# Nanobody variants against a bacterial FrmR-family regulator

The target is a bacterial DNA-binding transcriptional regulator of the FrmR family: MSEENIEECPYCSGKHKERDDTEKKDLMNRLKRIEGQVRGVEGMLESGAYCTDILMQVSAITSALNSFNKVLLGNHLKTCVAENIRSGNDEVIDELVGTLQKLMK

The starting nanobody, numbered sequentially along its chain, is: QWQLVESGGGLVQAGGSLRLSCTASGFTISKYYMGWYRQTAGNEREWVAIIFIGNGIVYADSVKGRFTISRDNAKNTVYLQMNSLKPEDTAVYYCAADKNGDYDDPDYWGQGTPVTVSS

Modelled complex:
């Protein structure tokens, strides 16, 4: 359990950098809070909360997930992408563009 | 126009218990995420426990199993029951409310209540 790759990048496969303990804790805490928000929505459904109120909570969950993605992506750019460009592996840019296009809706 | 007022802090021996209360005026807590945060000298505030709309709850790992967050919507009050206190729990405790789940910049903050846990 302690040595799982946190992020799989095609150009970083077989290479990995252990995440800073502070960053790992932050990312995990974000997910724990999102889990609590989802459980809140379950409670709203069970109690018959008004549809619009539930939609607003789902919107808040979406925003929290996007914030998590921004942190994860930022670290990926500063580490994996930067190192691959320095090594002449420019194909990482095409992968990044593709990934960003899938994330931007 | 709106206010959060914490109470219940103080000095307690390690292993003891305290119950913090946070009463809101000027807004209705049932429409907000409510949370407890704490701050030690020289550090940023860190979340401790959050209760979401619909009563989803999350705790920081350092307090899970020892602290319990709850709320009473009729009294517009949020509580933090702190059991098995450790010297590491010494901090100023803040109540906060946020409409959108922004843990880094909550909409409202209380003034804080100091908690000191002696060894």

All structures and outcomes here are computed predictions, untested by experiment.

## CDR1 and CDR2 along the target's helices

The first design carries N55Q in the binder's CDR2, where Asn55 grazes the target's Gly40. In predicted binding, the advantage goes to the starting design, which remains the running best. The variant cannot be placed on the target with confidence, so its contacts offer no explanation.

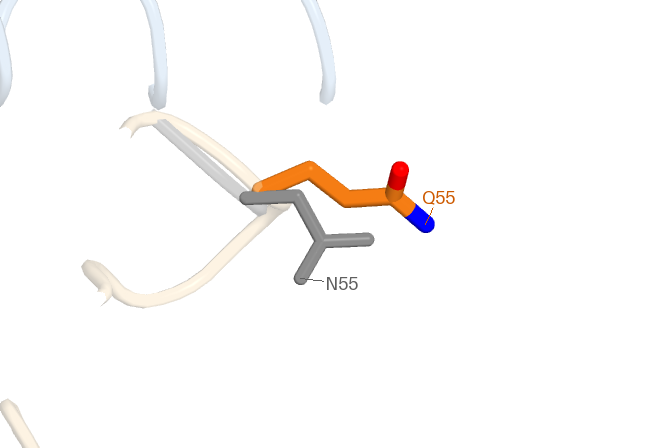
N55Q is overlaid on the earlier pose, with the old side chain gray, the new one orange and no target residue (blue in close-ups) near enough to draw. Throughout, dashed lines are the polar contacts of just the one model drawn; the discussion ignores those that don't recur across predictions.

Y33N replaces a CDR1 tyrosine that lies against the target's Gln37 and Gln57 and hydrogen-bonds to both. For Y33N, predicted binding is far higher, and it becomes the running best. Asn33 only brushes those glutamines, while the binder's Tyr103 gains contact with the target's Ala64. Removing the bulky ring may let CDR3 settle more closely, outweighing the lost hydrogen bonds.

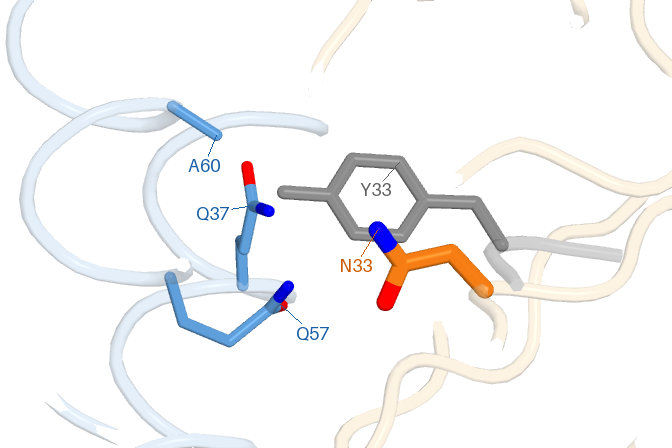
Y33N is shown with the target's Gln37, Gln57 and Ala60.

I57N and V58W come together in CDR2, where the backbone of Ile57 hydrogen-bonds to the target's Arg39 and Val58 rests on its Lys32 and Arg33. Introducing the pair decreases predicted affinity. Trp58 keeps the valine's partners, but Asn57 merely skims the target's Gly36. The binder's Trp47 and Tyr103 lose their packing against target Arg33, and Trp47 also leaves target Asn29. The new tryptophan may crowd its neighbors, though neither mutation is tested alone.

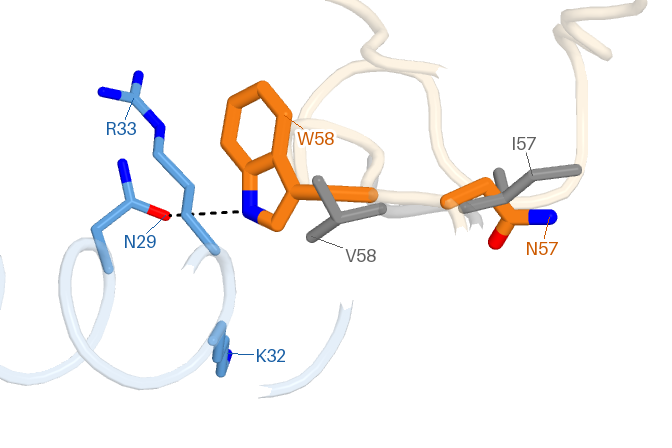
V58W and I57N are shown with the target's Asn29, Lys32 and Arg33.

## Around the target's Arg33 and Gly36

Y103L changes a CDR3 tyrosine that nestles against the target's Arg33, Ile34 and Ala64 and hydrogen-bonds to its Gln37. Set against this variant, the running best has the advantage in predicted binding. Leu103 retains only the Arg33 contact. Leucine is hydrophobic but shorter and without a hydroxyl, so it probably cannot span the same patch.

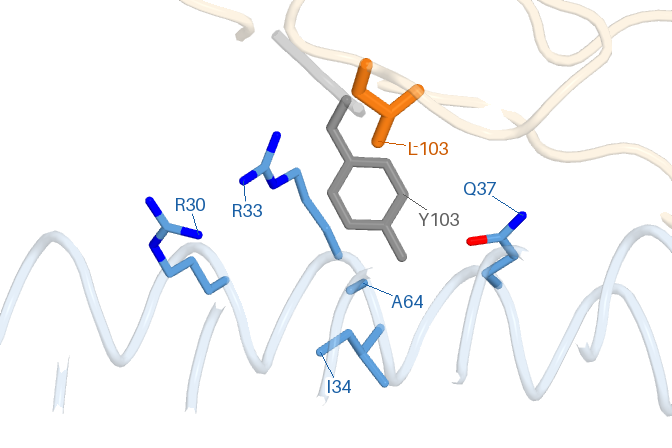
Y103L is shown with the target's Arg30, Arg33, Ile34, Gln37 and Ala64.

The next design combines G56Y and D104Y. The binder's Gly56 sits lightly by the target's Gly36, Arg39 and Gly40, while Asp104 in CDR3 forms a salt bridge with target Arg33. For this pair, modelled binding is far lower. Tyr56 leans on Gly36 and Arg39, and Tyr104 exchanges the bridge for a hydrogen bond to the target's Asp26 and packing against its Arg30. The binder's Asp98 takes up Arg33, but Val58 loses its packing and Tyr103 its hydrogen bond. The added rings seem to win contacts by disturbing more useful ones.

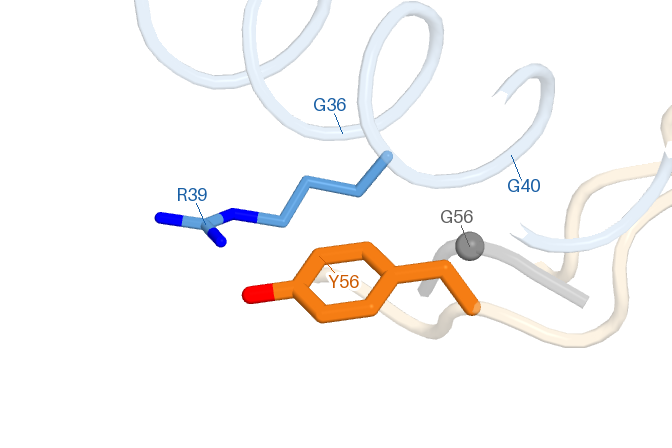
G56Y is shown with the target's Gly36, Arg39 and Gly40.

F52S removes a CDR2 ring that covers the target's Arg33, Gly36 and Gln37. Introducing it sharply decreases predicted affinity. Ser52 still meets Gln37 and hydrogen-bonds to the Gly36 backbone, but the binder's Asp104 loses its salt bridge, and new contacts elsewhere do not compensate. A glycine leaves a flat, exposed spot on a helix, which a phenyl ring likely covers much better than serine can.

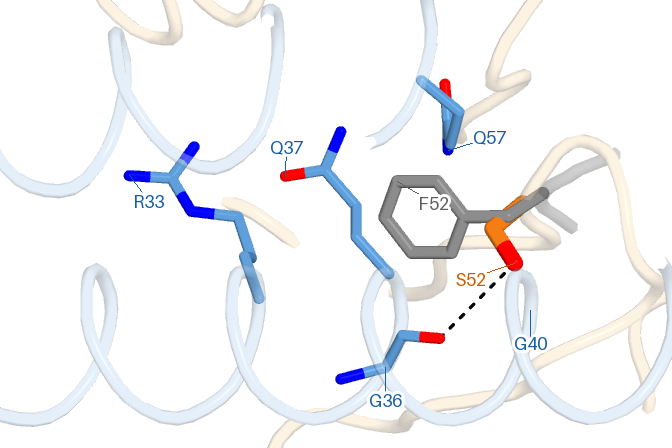
F52S is shown with the target's Arg33, Gly36, Gln37, Gly40 and Gln57.

## The Met44 patch, CDR3 and CDR1

I53V arrives with K99Q. The binder's Ile53 presses against the target's Met44 and Gln57, and its Lys99 makes a backbone hydrogen bond to that same glutamine. The advantage in predicted binding goes to the variant, and both mutations join Y33N in the running best. Val53 keeps the isoleucine's partners, while Gln99 just reaches the target's Ala60. A trimmer side chain may fit better, or shedding a positive charge may suit this arginine-rich surface; the pairing leaves the credit open.

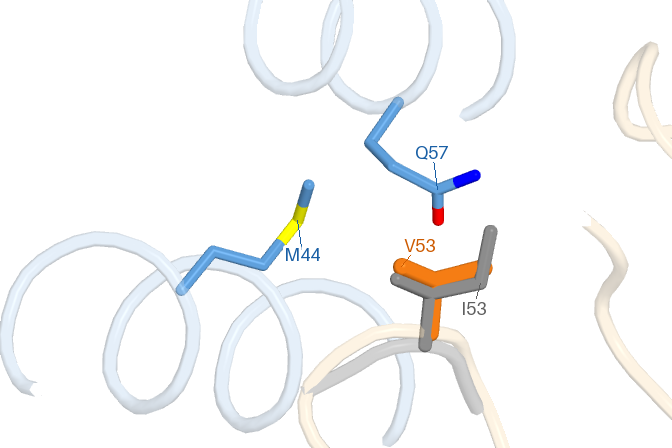
I53V is shown with the target's Met44 and Gln57.

D104A removes the binder carboxylate that pairs with the target's Arg33. For D104A, predicted binding is lower. Ala104 makes no lasting contact, and its neighbor Tyr103 slips off the target's Ile34 and Ala64. The salt bridge probably both attracts the target and helps position the loop.

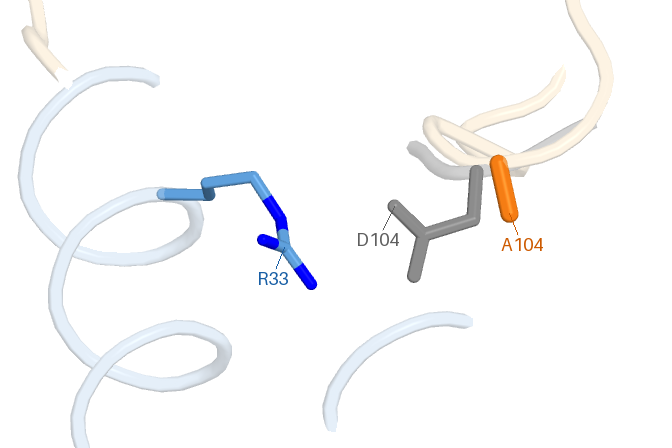
D104A is shown with the target's Arg33.

I29F enlarges a CDR1 residue that has no stable contact with the target. Introducing it increases predicted affinity, so it is carried forward in the running best. Phe29 makes no stable contact either, leaving the gain unexplained by the interface. It might support the shape of CDR1 from within the nanobody.

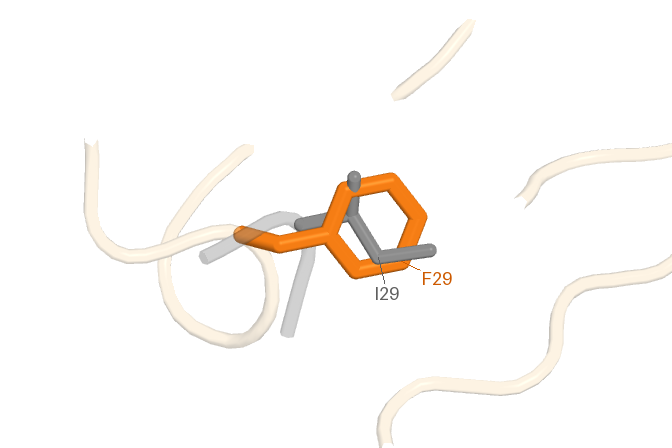
I29F is shown with no target residue close enough to draw.

## CDR3 and the surface from Arg30 to Ala64

V53H and Y103D alter separate patches: the binder's Val53 touches target Met44 and Gln57, and its Tyr103 touches target Arg33, Ile34, Gln37 and Ala64. In predicted binding, the running best holds a large advantage. His53 keeps Met44 but trades Gln57 for the target's Asp53, while Asp103 only skirts the target's Arg33 and Ser67. The binder's Asp98 and Asp104 gain salt bridges, which apparently cannot replace the lost nonpolar packing.

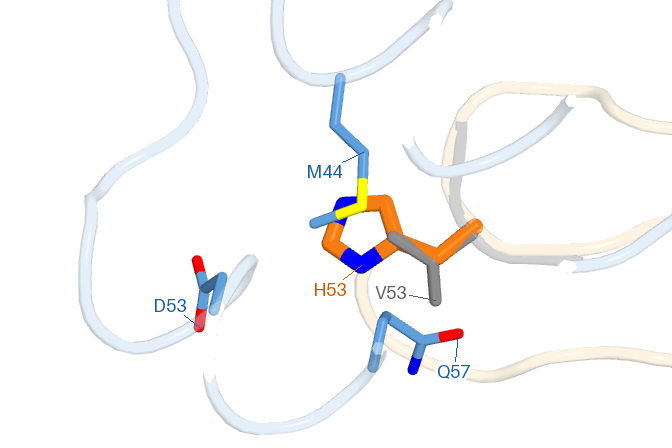
V53H is shown with the target's Met44, Asp53 and Gln57.

N100Q and Y103S change that same tyrosine along with a CDR3 asparagine that grazes the target's Ala60 and Ser63. For these mutations, computed binding is lower. Gln100 keeps the light contacts, and Ser103 hydrogen-bonds to target Arg33 without any of the ring's packing. The binder's Asn33 also loses a hydrogen bond to target Gln57 that is present in the running best. The missing ring is the likelier cause, though it is not isolated here.

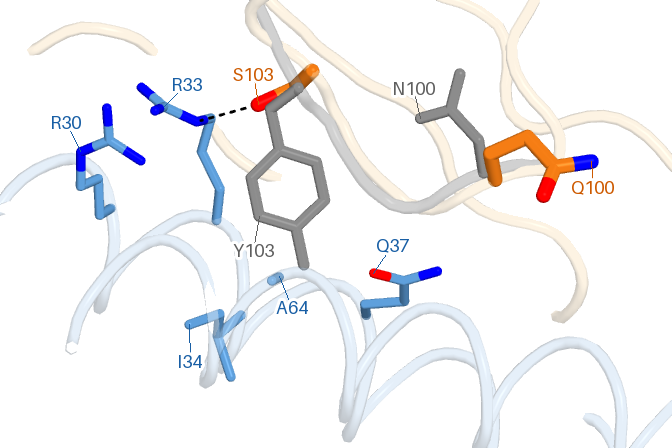
Y103S and N100Q are shown with the target's Arg30, Arg33, Ile34, Gln37 and Ala64.

G101N is paired with D104L. The binder's Gly101 lies lightly against the target's Ala60 and Ala64, and Asp104 supplies the bridge to target Arg33. Introducing both greatly decreases predicted affinity. Asn101 brushes only Ala60, Leu104 scarcely meets the target's Arg30 and Arg33, and Tyr103 loses target Ile34. Losing the charge pair and a flexible glycine together may unsettle CDR3.

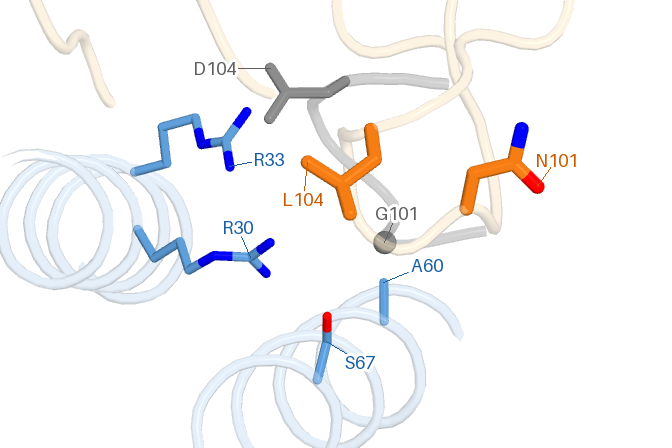
G101N and D104L are shown with the target's Arg30, Arg33, Ala60 and Ser67.

G101M changes only the glycine beside the target's Ala60 and Ala64. The predicted advantage in binding lies with the running best. Met101 finds no steady partner, and the hydrogen bond from binder Asn33 to target Gln57 disappears. The loop may need glycine's small size or its backbone freedom here.

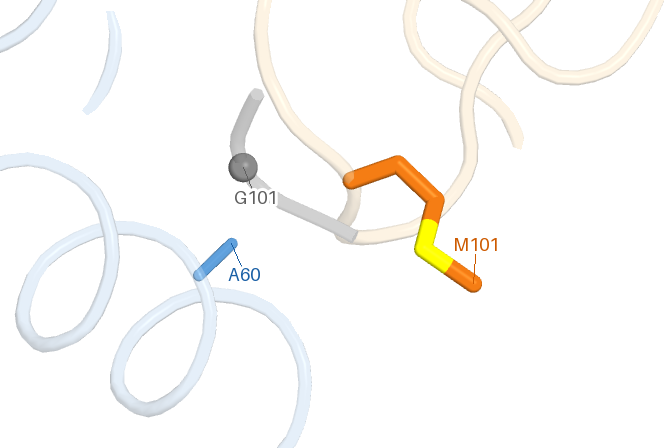
G101M is shown with the target's Ala60.

## The edges of CDR1 and CDR2

K31H replaces a CDR1 lysine that forms a salt bridge with the target's Asp53. For K31H, predicted binding is about steady, and the running best keeps its lysine. His31 makes only glancing contact with the target's Asp53 and Gln57. This bridge seems to contribute little, perhaps because water competes for both charges.

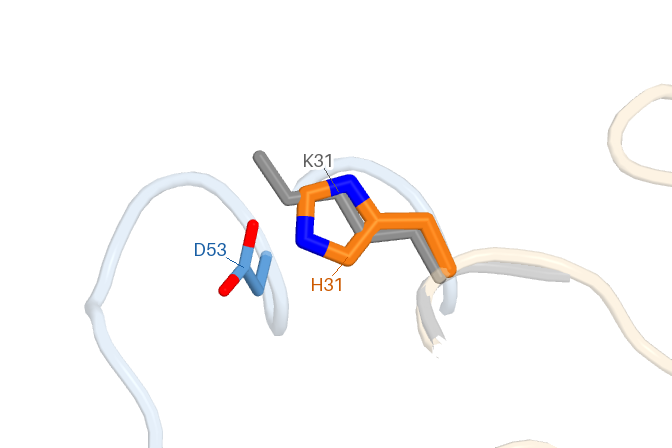
K31H is shown with the target's Asp53.

I57F changes a CDR2 isoleucine that, in the running best, only skims the target's Gly36. Introducing it leaves predicted affinity essentially unchanged, and it is not kept. Phe57 touches Gly36 just as lightly, suggesting that the ring adds little buried surface.

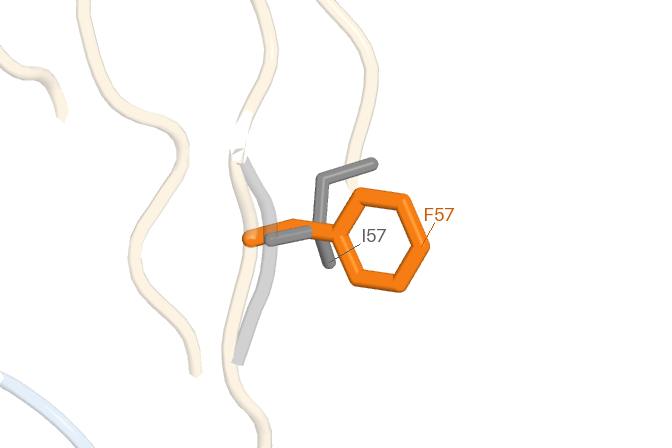
I57F is shown with no target residue near enough to draw.

## The Met44 and Arg33 patches

V53Q and D104W replace the binder's valine on target Met44 and Gln57 and its aspartate paired with target Arg33. Predicted binding favors the running best by a wide margin. Gln53 keeps the valine's partners, while Trp104 lies against the target's Arg30 and Arg33, and Tyr103 loses its packing on Arg33. Bulk at 104 seems a poor substitute for charge, although a polar side chain beside Met44 may also cost something.

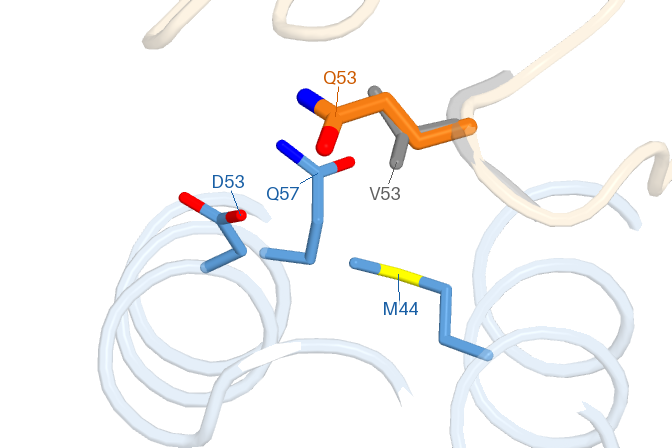
V53Q is shown with the target's Met44, Asp53 and Gln57.

G54Y comes with N100M. The binder's Gly54 grazes the target's Arg39, Gly40, Gly43 and Met44, and Asn100 is in light contact with target Ala60 and Ser63. For this pair, expected binding is far lower. Tyr54 reaches across the target's Met44, Ser47 and Ala49, Met100 stays loosely engaged, and Tyr103 loses target Ile34. A ring where glycine approached the helix may prop the surfaces apart, though the methionine's share is unknown.

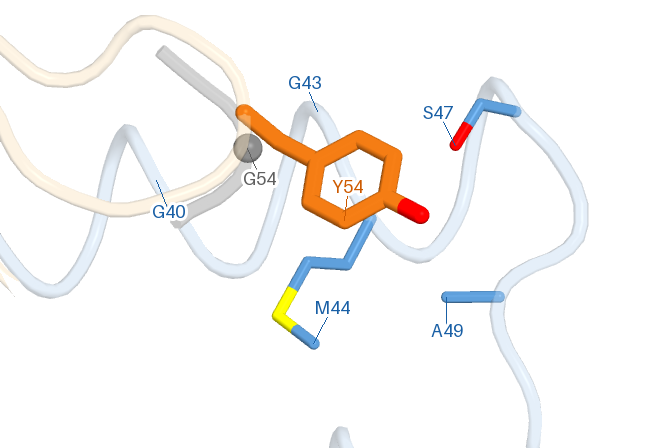
G54Y is shown with the target's Gly40, Gly43, Met44, Ser47 and Ala49.

Y103D, now alone, removes the binder tyrosine that spans the target's Arg33, Ile34, Gln37 and Ala64. Introducing it decreases predicted affinity. Asp103 rests against Arg33 and forms a salt bridge with it but gives up the other partners, so complementary charge appears to be worth less here than the ring's reach. The drop is smaller than for V53H and Y103D together, which suggests that His53 carried its own cost.

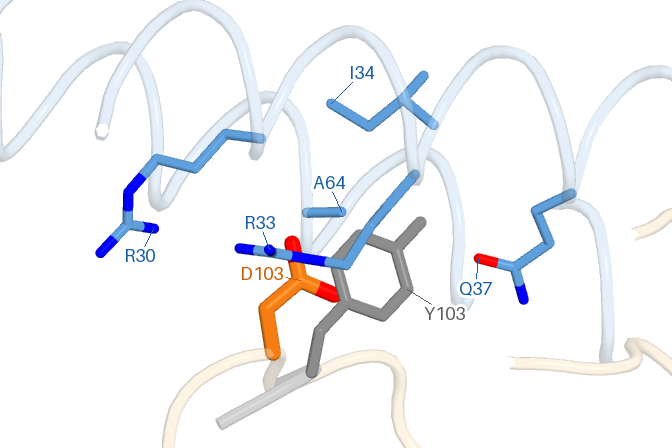
Y103D is shown with the target's Arg30, Arg33, Ile34, Gln37 and Ala64.

## The whole interface

The best design overall carries I29F, Y33N, I53V and K99Q. It is predicted to bind far better than the start, with a confidently modelled interface.

Its sequence is: QWQLVESGGGLVQAGGSLRLSCTASGFTFSKYNMGWYRQTAGNEREWVAIIFVGNGIVYADSVKGRFTISRDNAKNTVYLQMNSLKPEDTAVYYCAADQNGDYDDPDYWGQGTPVTVSS

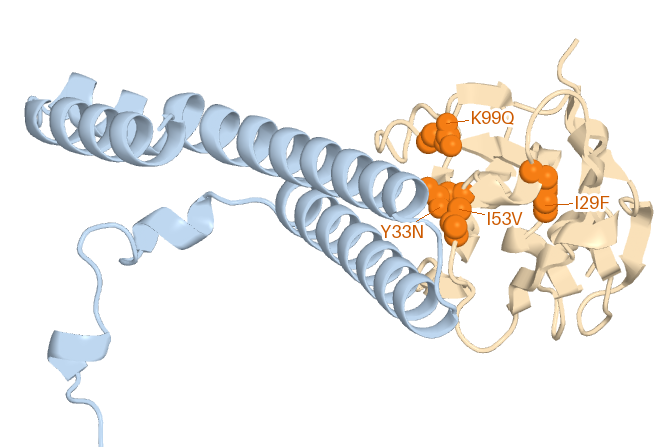
The final complex is shown with the target pale blue, the binder pale orange and the side chains that differ from the start as orange spheres.

The predictions favor a binder that surrounds the target's Arg33. The binder's Trp47, Ile50, Val58 and Tyr103 pack against it, and Asp104 answers its charge. Position 103 does best with tyrosine, which also reaches the target's Ile34, Gln37 and Ala64, while position 52 favors an aromatic ring over the target's Gly36 and Gln37. The binder's Asp61 pairs with target Lys32, although, like Trp47 and Ile50, it is never varied.

Toward the target's Met44 and Gln57, the predictions favor modest side chains: a small hydrophobic one at binder position 53, as in Val53 together with Gln99, and asparagine over tyrosine at 33. Phenylalanine is preferred at 29 despite making no steady contact, and positions 31 and 57 tolerate the replacements tried.

The changes to avoid, by these predictions, are stripping the rings from binder positions 52 and 103, removing the charge at 104 and lengthening Asn55. Designs that put larger residues at the loop glycines 54, 56 and 101 also fare worse, although only 101 is tested alone. New contacts are no reason to expect tighter binding when they come at the expense of the packing and salt bridge around the target's Arg33.